# Nanobody variants against a Bifidobacterium helix-turn-helix protein

Target, a helix-turn-helix domain-containing protein (possibly one domain of it): MLFNMNELVHAGVNTNMKQWLADQHISYRALARILRISSSSVCKKVNGSVSWQADELHTLNRQFGLSADFVLGFCDKAKVLQPV

Starting nanobody (VHH): QVQLVESGGGSAQPGGSLRLSCAVSGSIYSIDSMGWFRQAPGKQRELVARIHAEDGKRNYADSVKGRFTISRDNGWNTVYLQSNSLKPEDSAVYYCNVIAATSSSSPLTNYWGQGTQVTVSS

Computed backbone of the complex, before any changes:
Amino acid sequence: MLFNMNELVHAGVNTNMKQWLADQHISYRALARILRISSSSVCKKVNGSVSWQADELHTLNRQFGLSADFVLGFCDKAKVLQPV
Amino acid sequence: QVQLVESGGGSAQPGGSLRLSCAVSGSIYSIDSMGWFRQAPGKQRELVARIHAEDGKRNYADSVKGRFTISRDNGWNTVYLQSNSLKPEDSAVYYCNVIAATSSSSPLTNYWGQGTQVTVSS
């Protein structure tokens, strides 16, 4: 079976990041300030309308320990926040 | 720079109470939120409670609702976790967490303490 890469990235309305932020009680505004992007951009990315950039994936990994696979929706298991 | 130091951990009997404290020091310009996480051996770290600076809203894990209370001092220099009706399942290392910026031009950053052990005897 062949998959379109853009369709895979744009899949599910309820993305891993949307659910993870809800579980951690981290607002889109706070995440925007962590990633240095607008709150509107965060909203679009967590809803699956816009793809995550590589530097954003690196920041999510450094700040929260999240794998790119989890953020991009290729797996459903989140790493927990790690102590420094 | 920013340092978080937990205290108040130790041993308790089932049904007992402990109060955890976290002293926050260093140059902080603004705080988004403070929280407590815990990690038991062989398990993933989980959020216990978070308090938001903007509106004071407090959020708790379902497993601790009604038993644990997060609070802070007026200056946001210390965050507390009052842990009542303790169960053996609450045994874990508890970590303090702060999301904050160190200047008006810095991004928000996630800071952690080194942890304090809580052990509830069976």
């Amino acid at each position: 079976m062949l998959f379109n890469m853009n369709e895979l990235v744009h899949a599910g309305v309820n993305t891993n990041m949307k659910q993870w932020l809800a579980d951690q009680h981290i607002s889109y505004r706070a995440l925007a300030r962590i990633l240095r992007i607008s709150s509107s951009s965060v909203c679009k990315k967590v809803n699956g309308s816009v793809s995550w950039q590589a530097d954003e994936l690196h920041t999510l990994n450094r700040q929260f320990g999240l794998s790119a696979d989890f953020v991009l929706g290729f797996c459903d298991k989140a790493k927990v926040l790690q102590p420094v | 720079q920013v340092q978080l130091v937990e205290s108040g951990g130790g041993s308790a009997q089932p049904g007992g109470s402990l109060r955890l404290s976290c002293a926050v020091s260093g140059s902080i310009y603004s705080i988004d939120s403070m929280g407590w996480f815990r990690q038991a051996p062989g398990k993933q770290r989980e959020l216990v409670a978070r308090i938001h600076a903007e509106d004071g809203k407090r959020n708790y894990a379902d497993s601790v609702k009604g038993r644990f209370t997060i609070s802070r001092d007026n200056g946001w220099n210390t965050v507390y976790l009052q842990s009542n009706s303790l169960k053996p399942e609450d045994s874990a290392v508890y970590y303090c967490n702060v999301i904050a910026a160190t200047s008006s031009s810095s991004p928000l950053t996630n800071y952690w303490g080194q942890g304090t052990q809580v052990t509830v005897s069976s």

The site spanned helical target residues, including Gln24, Ala30, Arg33, Ile34 and Gln63, and loop residues, including His25, Ile26, Arg36 and Pro83. The binder met it with CDR2, CDR3 and part of its framework. Numbering is sequential along each chain and follows no antibody scheme.

All structures and outcomes here were computed, not measured, and real binding may differ. Each variant was built on and compared with the incumbent, the best design up to that point.

## 1. R50H

R50H ranked far lower than the starting design. Arg50, in the binder's CDR2, had hydrogen-bonded to the backbone of target Gln24 and rested against His25. The variant could not be placed reliably on the target, perhaps because histidine is too short to reach that backbone.

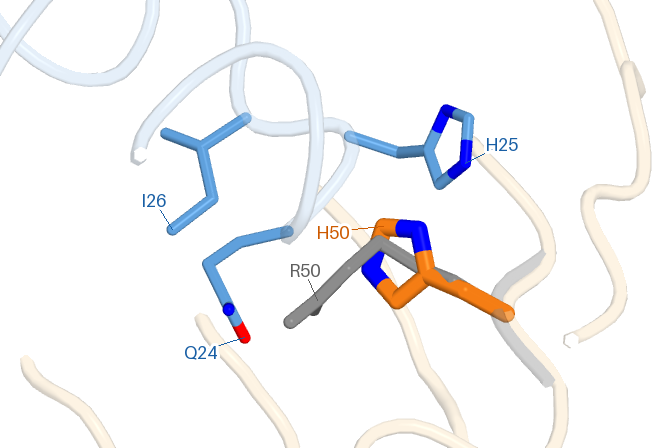
R50H laid onto the earlier design's pose near target Gln24, His25 and Ile26, with the old side chain gray, the new one orange and target residues blue. Only one of the repeated predictions is pictured each time, with dashes for its possible hydrogen bonds; the text goes by what most predictions agree on, which may be fewer bonds.

## 2. N59L

The predicted effect of N59L was strongly negative. Asn59 in CDR2 had lain against target His25, and leucine left the binding mode uncertain. A polar amide may suit the histidine ring better than a purely hydrocarbon side chain.

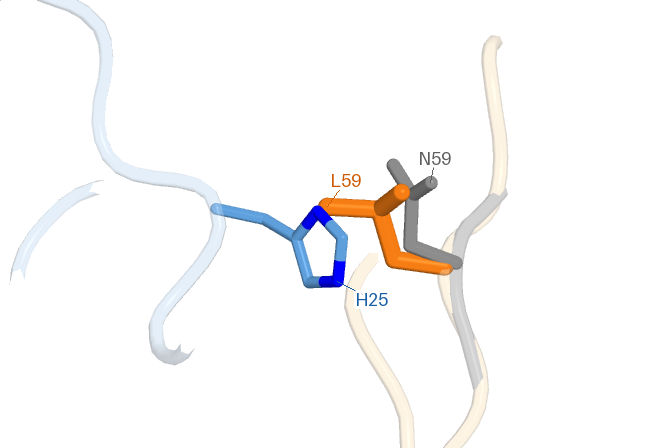
N59L overlaid on the earlier pose, beside target His25.

## 3. A101Y

With A101Y the modelled interface deteriorated sharply. Ala101 in CDR3 had only grazed target Arg33. No dependable complex emerged with tyrosine, whose large ring may have crowded the loop or the target.

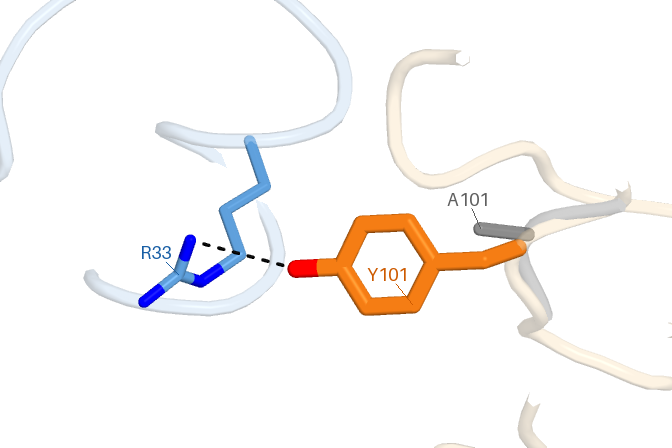
A101Y and target Arg33.

## 4. I99V

I99V was predicted to be highly deleterious. Ile99 in CDR3 had made a hydrophobic contact with target Ile26. Valine is just one carbon smaller, yet the variant had no well-defined placement, suggesting that the contact needed isoleucine's full reach.

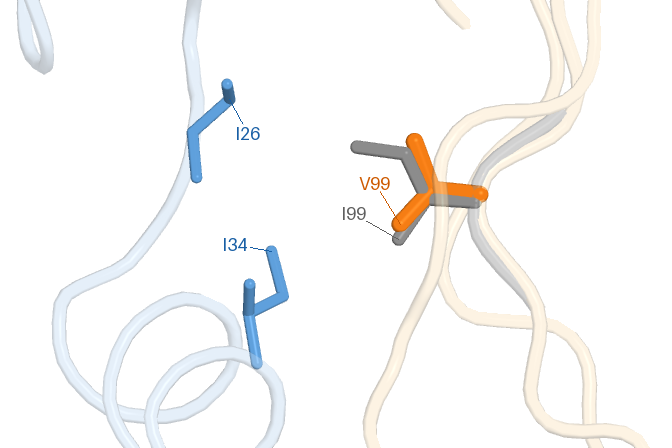
I99V superimposed on the earlier pose, with target Ile26 and Ile34.

## 5. N110R

Predicted affinity decreased greatly with N110R. Asn110 in CDR3 had touched target Phe64 and hydrogen-bonded with Gln63, using its own backbone as well as the target's. Arginine gave no trustworthy arrangement; its long, charged side chain probably fitted poorly where a compact amide had sat.

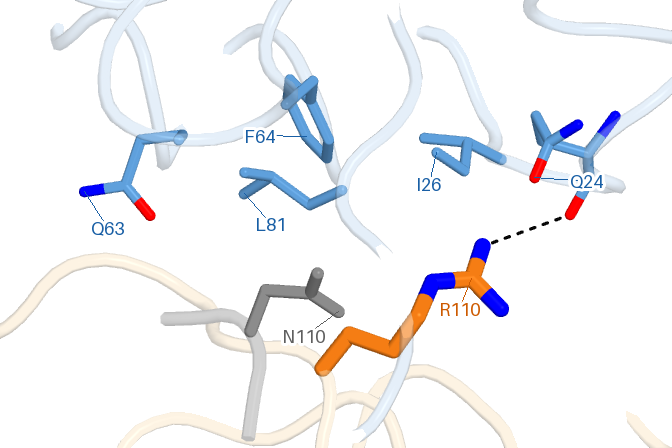
N110R among target Gln24, Ile26, Gln63, Phe64 and Leu81.

## 6. L108E

L108E ranked well below the incumbent. Leu108 in CDR3 had nestled against target Ala30, Arg33 and Ile34, with a hydrogen bond between its backbone and that of Arg33. The complex became uncertain with glutamate. Despite the nearby arginine, this patch seemed to call for nonpolar contact.

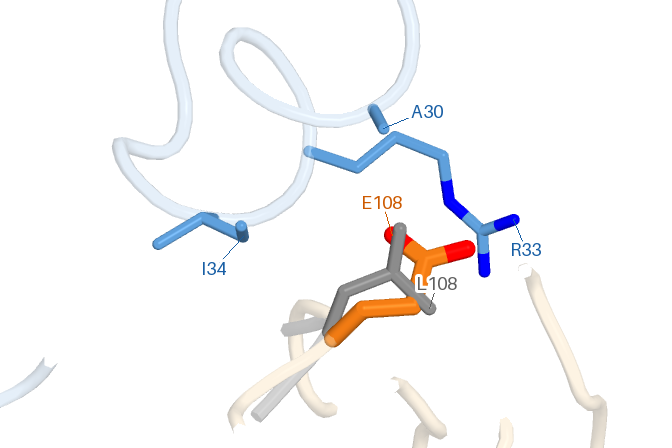
L108E set onto the earlier pose, with target Ala30, Arg33 and Ile34.

## 7. S105R

S105R had a large negative predicted effect. Ser105 in CDR3 had been in marginal contact with target Arg36, and the variant found no convincing position on the target. Repulsion between arginines is possible, but so slight a contact does not establish the cause.

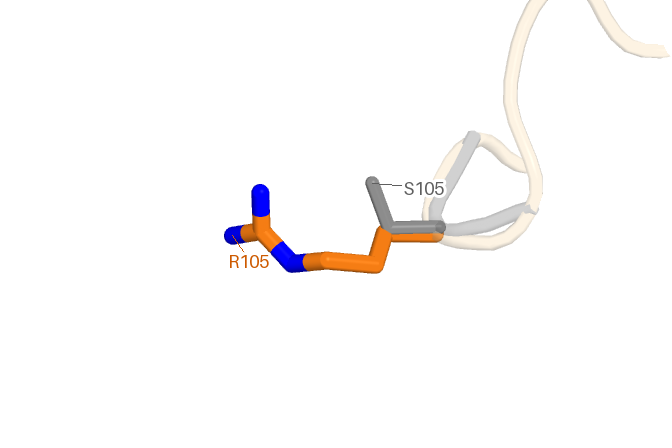
S105R, with no target residue close enough to be drawn.

## 8. S30E

With S30E the modelled interface improved, and the variant became the incumbent. Ser30 in CDR1 had scarcely reached target Arg33, whereas Glu30 formed a salt bridge with it. The added length and negative charge probably turned a passing contact into a useful one.

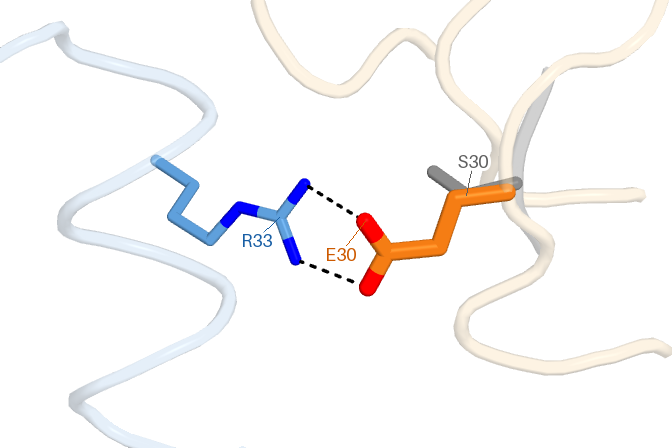
S30E and target Arg33.

## 9. L108T

L108T ranked far below the new incumbent. Leucine's fit against target Ala30, Arg33 and Ile34 gave way to an unresolved binding mode. Threonine is shorter and partly polar, so it probably covered too little of the patch. Like glutamate, it offered less hydrophobic surface than leucine.

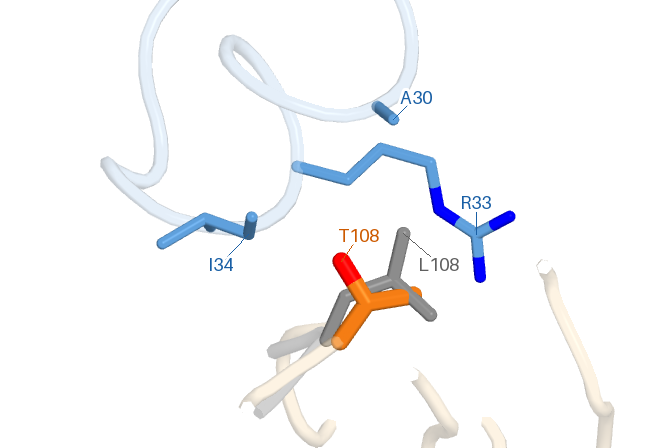
L108T laid onto the earlier pose, with target Ala30, Arg33 and Ile34.

## 10. S106T

Predicted affinity decreased with S106T. At this CDR3 position, serine and threonine both just brushed target Arg36, so the contacts did not explain the decline.

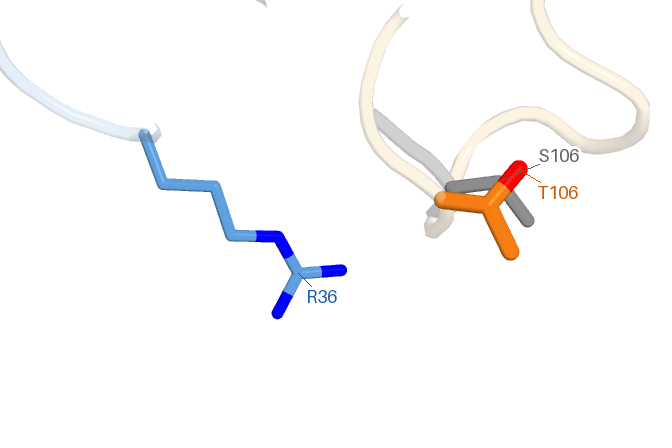
S106T and target Arg36.

## 11. P107R

The modelled interface deteriorated severely with P107R. Pro107 in CDR3 had leaned against target Arg36, and the variant could not be positioned with any certainty. Arginine removed proline's backbone constraint and brought like charges together; either may have contributed.

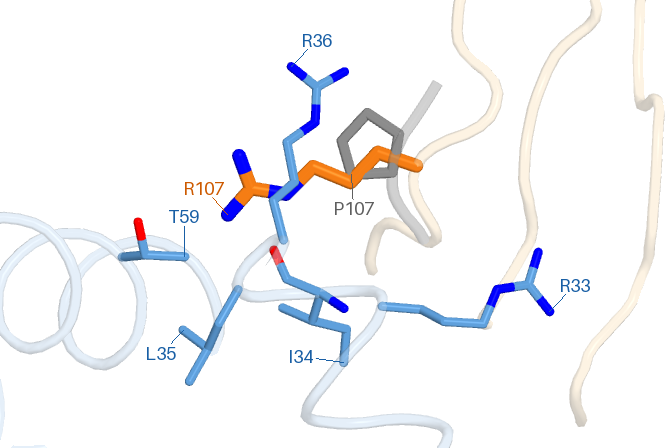
P107R overlaid on the earlier pose, with target Arg33, Ile34, Leu35, Arg36 and Thr59.

## 12. L108F

L108F was predicted to be beneficial and was carried forward alongside S30E. Phe108 kept leucine's contacts with target Ala30, Arg33 and Ile34, including the backbone hydrogen bond. Its broader nonpolar face may have covered the same patch more fully. Elsewhere, binder framework residue Gln44 lost a contact that it made with target Val80 in the previous incumbent.

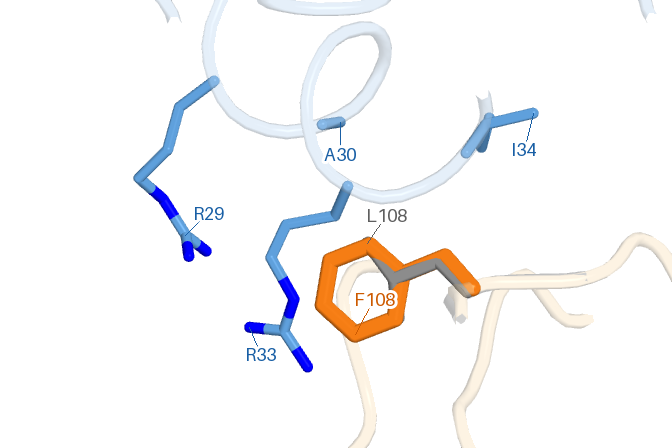
L108F with target Arg29, Ala30, Arg33 and Ile34.

## 13. R50F

R50F ranked much lower than the incumbent. Phenylalanine could in principle stack against target His25, but its side chain cannot donate the hydrogen bond that Arg50 made to the Gln24 backbone. As with histidine at this position, no reliable complex was obtained.

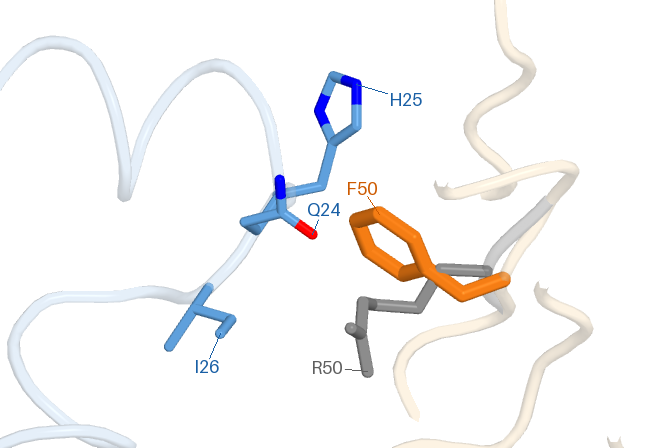
R50F superimposed on the earlier pose, with target Gln24, His25 and Ile26.

## 14. R50T

The predicted effect of R50T was strongly negative. Threonine can donate a hydrogen bond, but it was probably too short to replace arginine against target Gln24 and His25, and the placement was again uncertain. Together, the three replacements suggested a need for both length and a hydrogen-bond donor, and possibly positive charge.

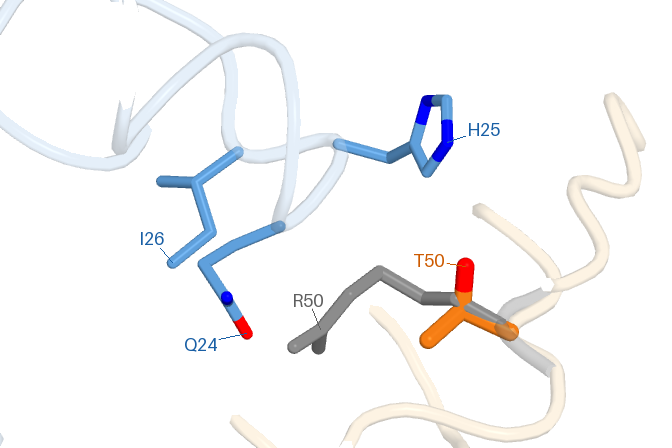
R50T set onto the earlier pose, with target Gln24, His25 and Ile26.

## 15. T109E

Predicted affinity increased with T109E, which joined S30E and L108F in the incumbent. Thr109 in CDR3 had only skimmed target Gln63, while Glu109 settled against it. No salt bridge or hydrogen bond appeared for the glutamate, so its reach may have mattered more than its charge. Binder Gln44 also regained its contact with target Val80.

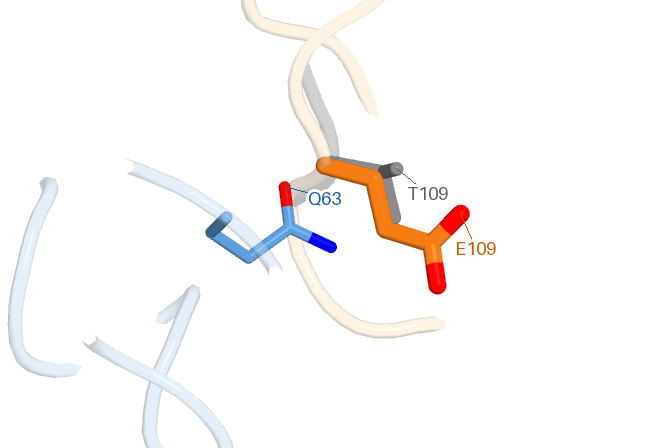
T109E and target Gln63.

## 16. F108W

F108W was predicted to be very deleterious. Phe108 had fitted against target Ala30, Arg33 and Ile34, but tryptophan left the complex poorly defined. Its double ring may have exceeded the available space or displaced the backbone hydrogen bond with Arg33, suggesting a size limit here.

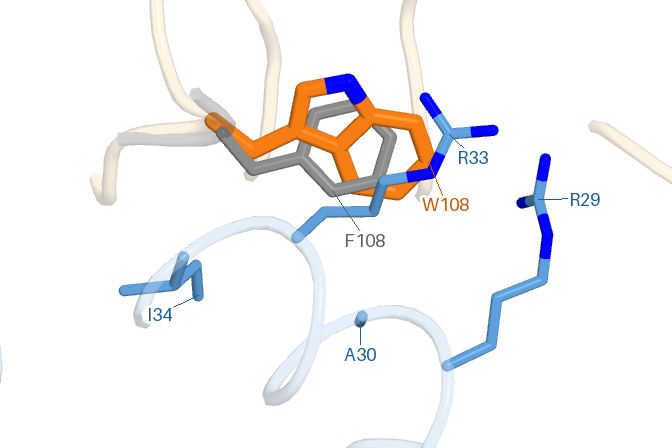
F108W with target Arg29, Ala30, Arg33 and Ile34.

## The best design

The best design carried S30E+L108F+T109E. It ranked far higher than the start, and its interface was predicted with confidence.

Its sequence: QVQLVESGGGSAQPGGSLRLSCAVSGSIYEIDSMGWFRQAPGKQRELVARIHAEDGKRNYADSVKGRFTISRDNGWNTVYLQSNSLKPEDSAVYYCNVIAATSSSSPFENYWGQGTQVTVSS

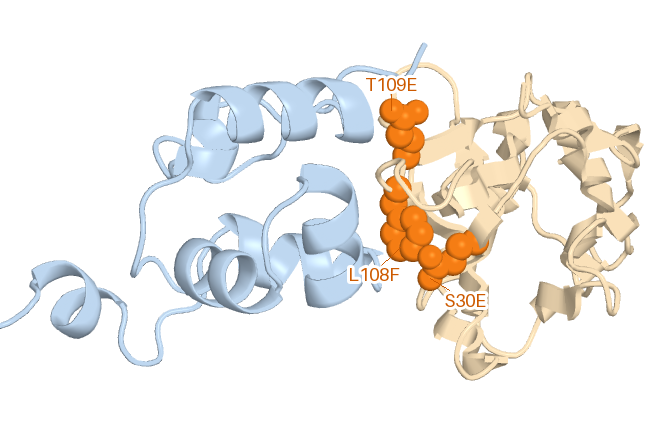
The whole final complex, with the target pale blue, the binder pale orange and side chains that differ from the start as orange spheres.

## What this target wants from a binder

The predictions favored a medium-to-large hydrophobic side chain at binder position 108, against target Ala30, Arg33 and Ile34. Phenylalanine did best and leucine was workable, while glutamate, threonine and tryptophan ranked far lower.

Acidic residues suited the target's arginines when suitably placed. Binder Glu30 paired with Arg33, and in the final model the unchanged Glu54 paired with Arg29. Glutamate was also favored at binder position 109, beside target Gln63.

The predictions favored keeping binder Arg50 and Asn59 at the target's Gln24–His25 segment, Asn110 at Gln63 and Pro107 at Arg36. They also favored retaining binder Ile99, although its contact with target Ile26 was not among those of the final model. Binder His52 and framework residues Gln44, Arg45 and Leu47 made further contacts but were never varied.

The changes to avoid, by these predictions, were arginine at CDR3 positions 105, 107 and 110, tyrosine at 101 and threonine at 106. Even conservative changes could be costly, so the models favored preserving most of the existing fit while extending side chains at positions 30, 108 and 109.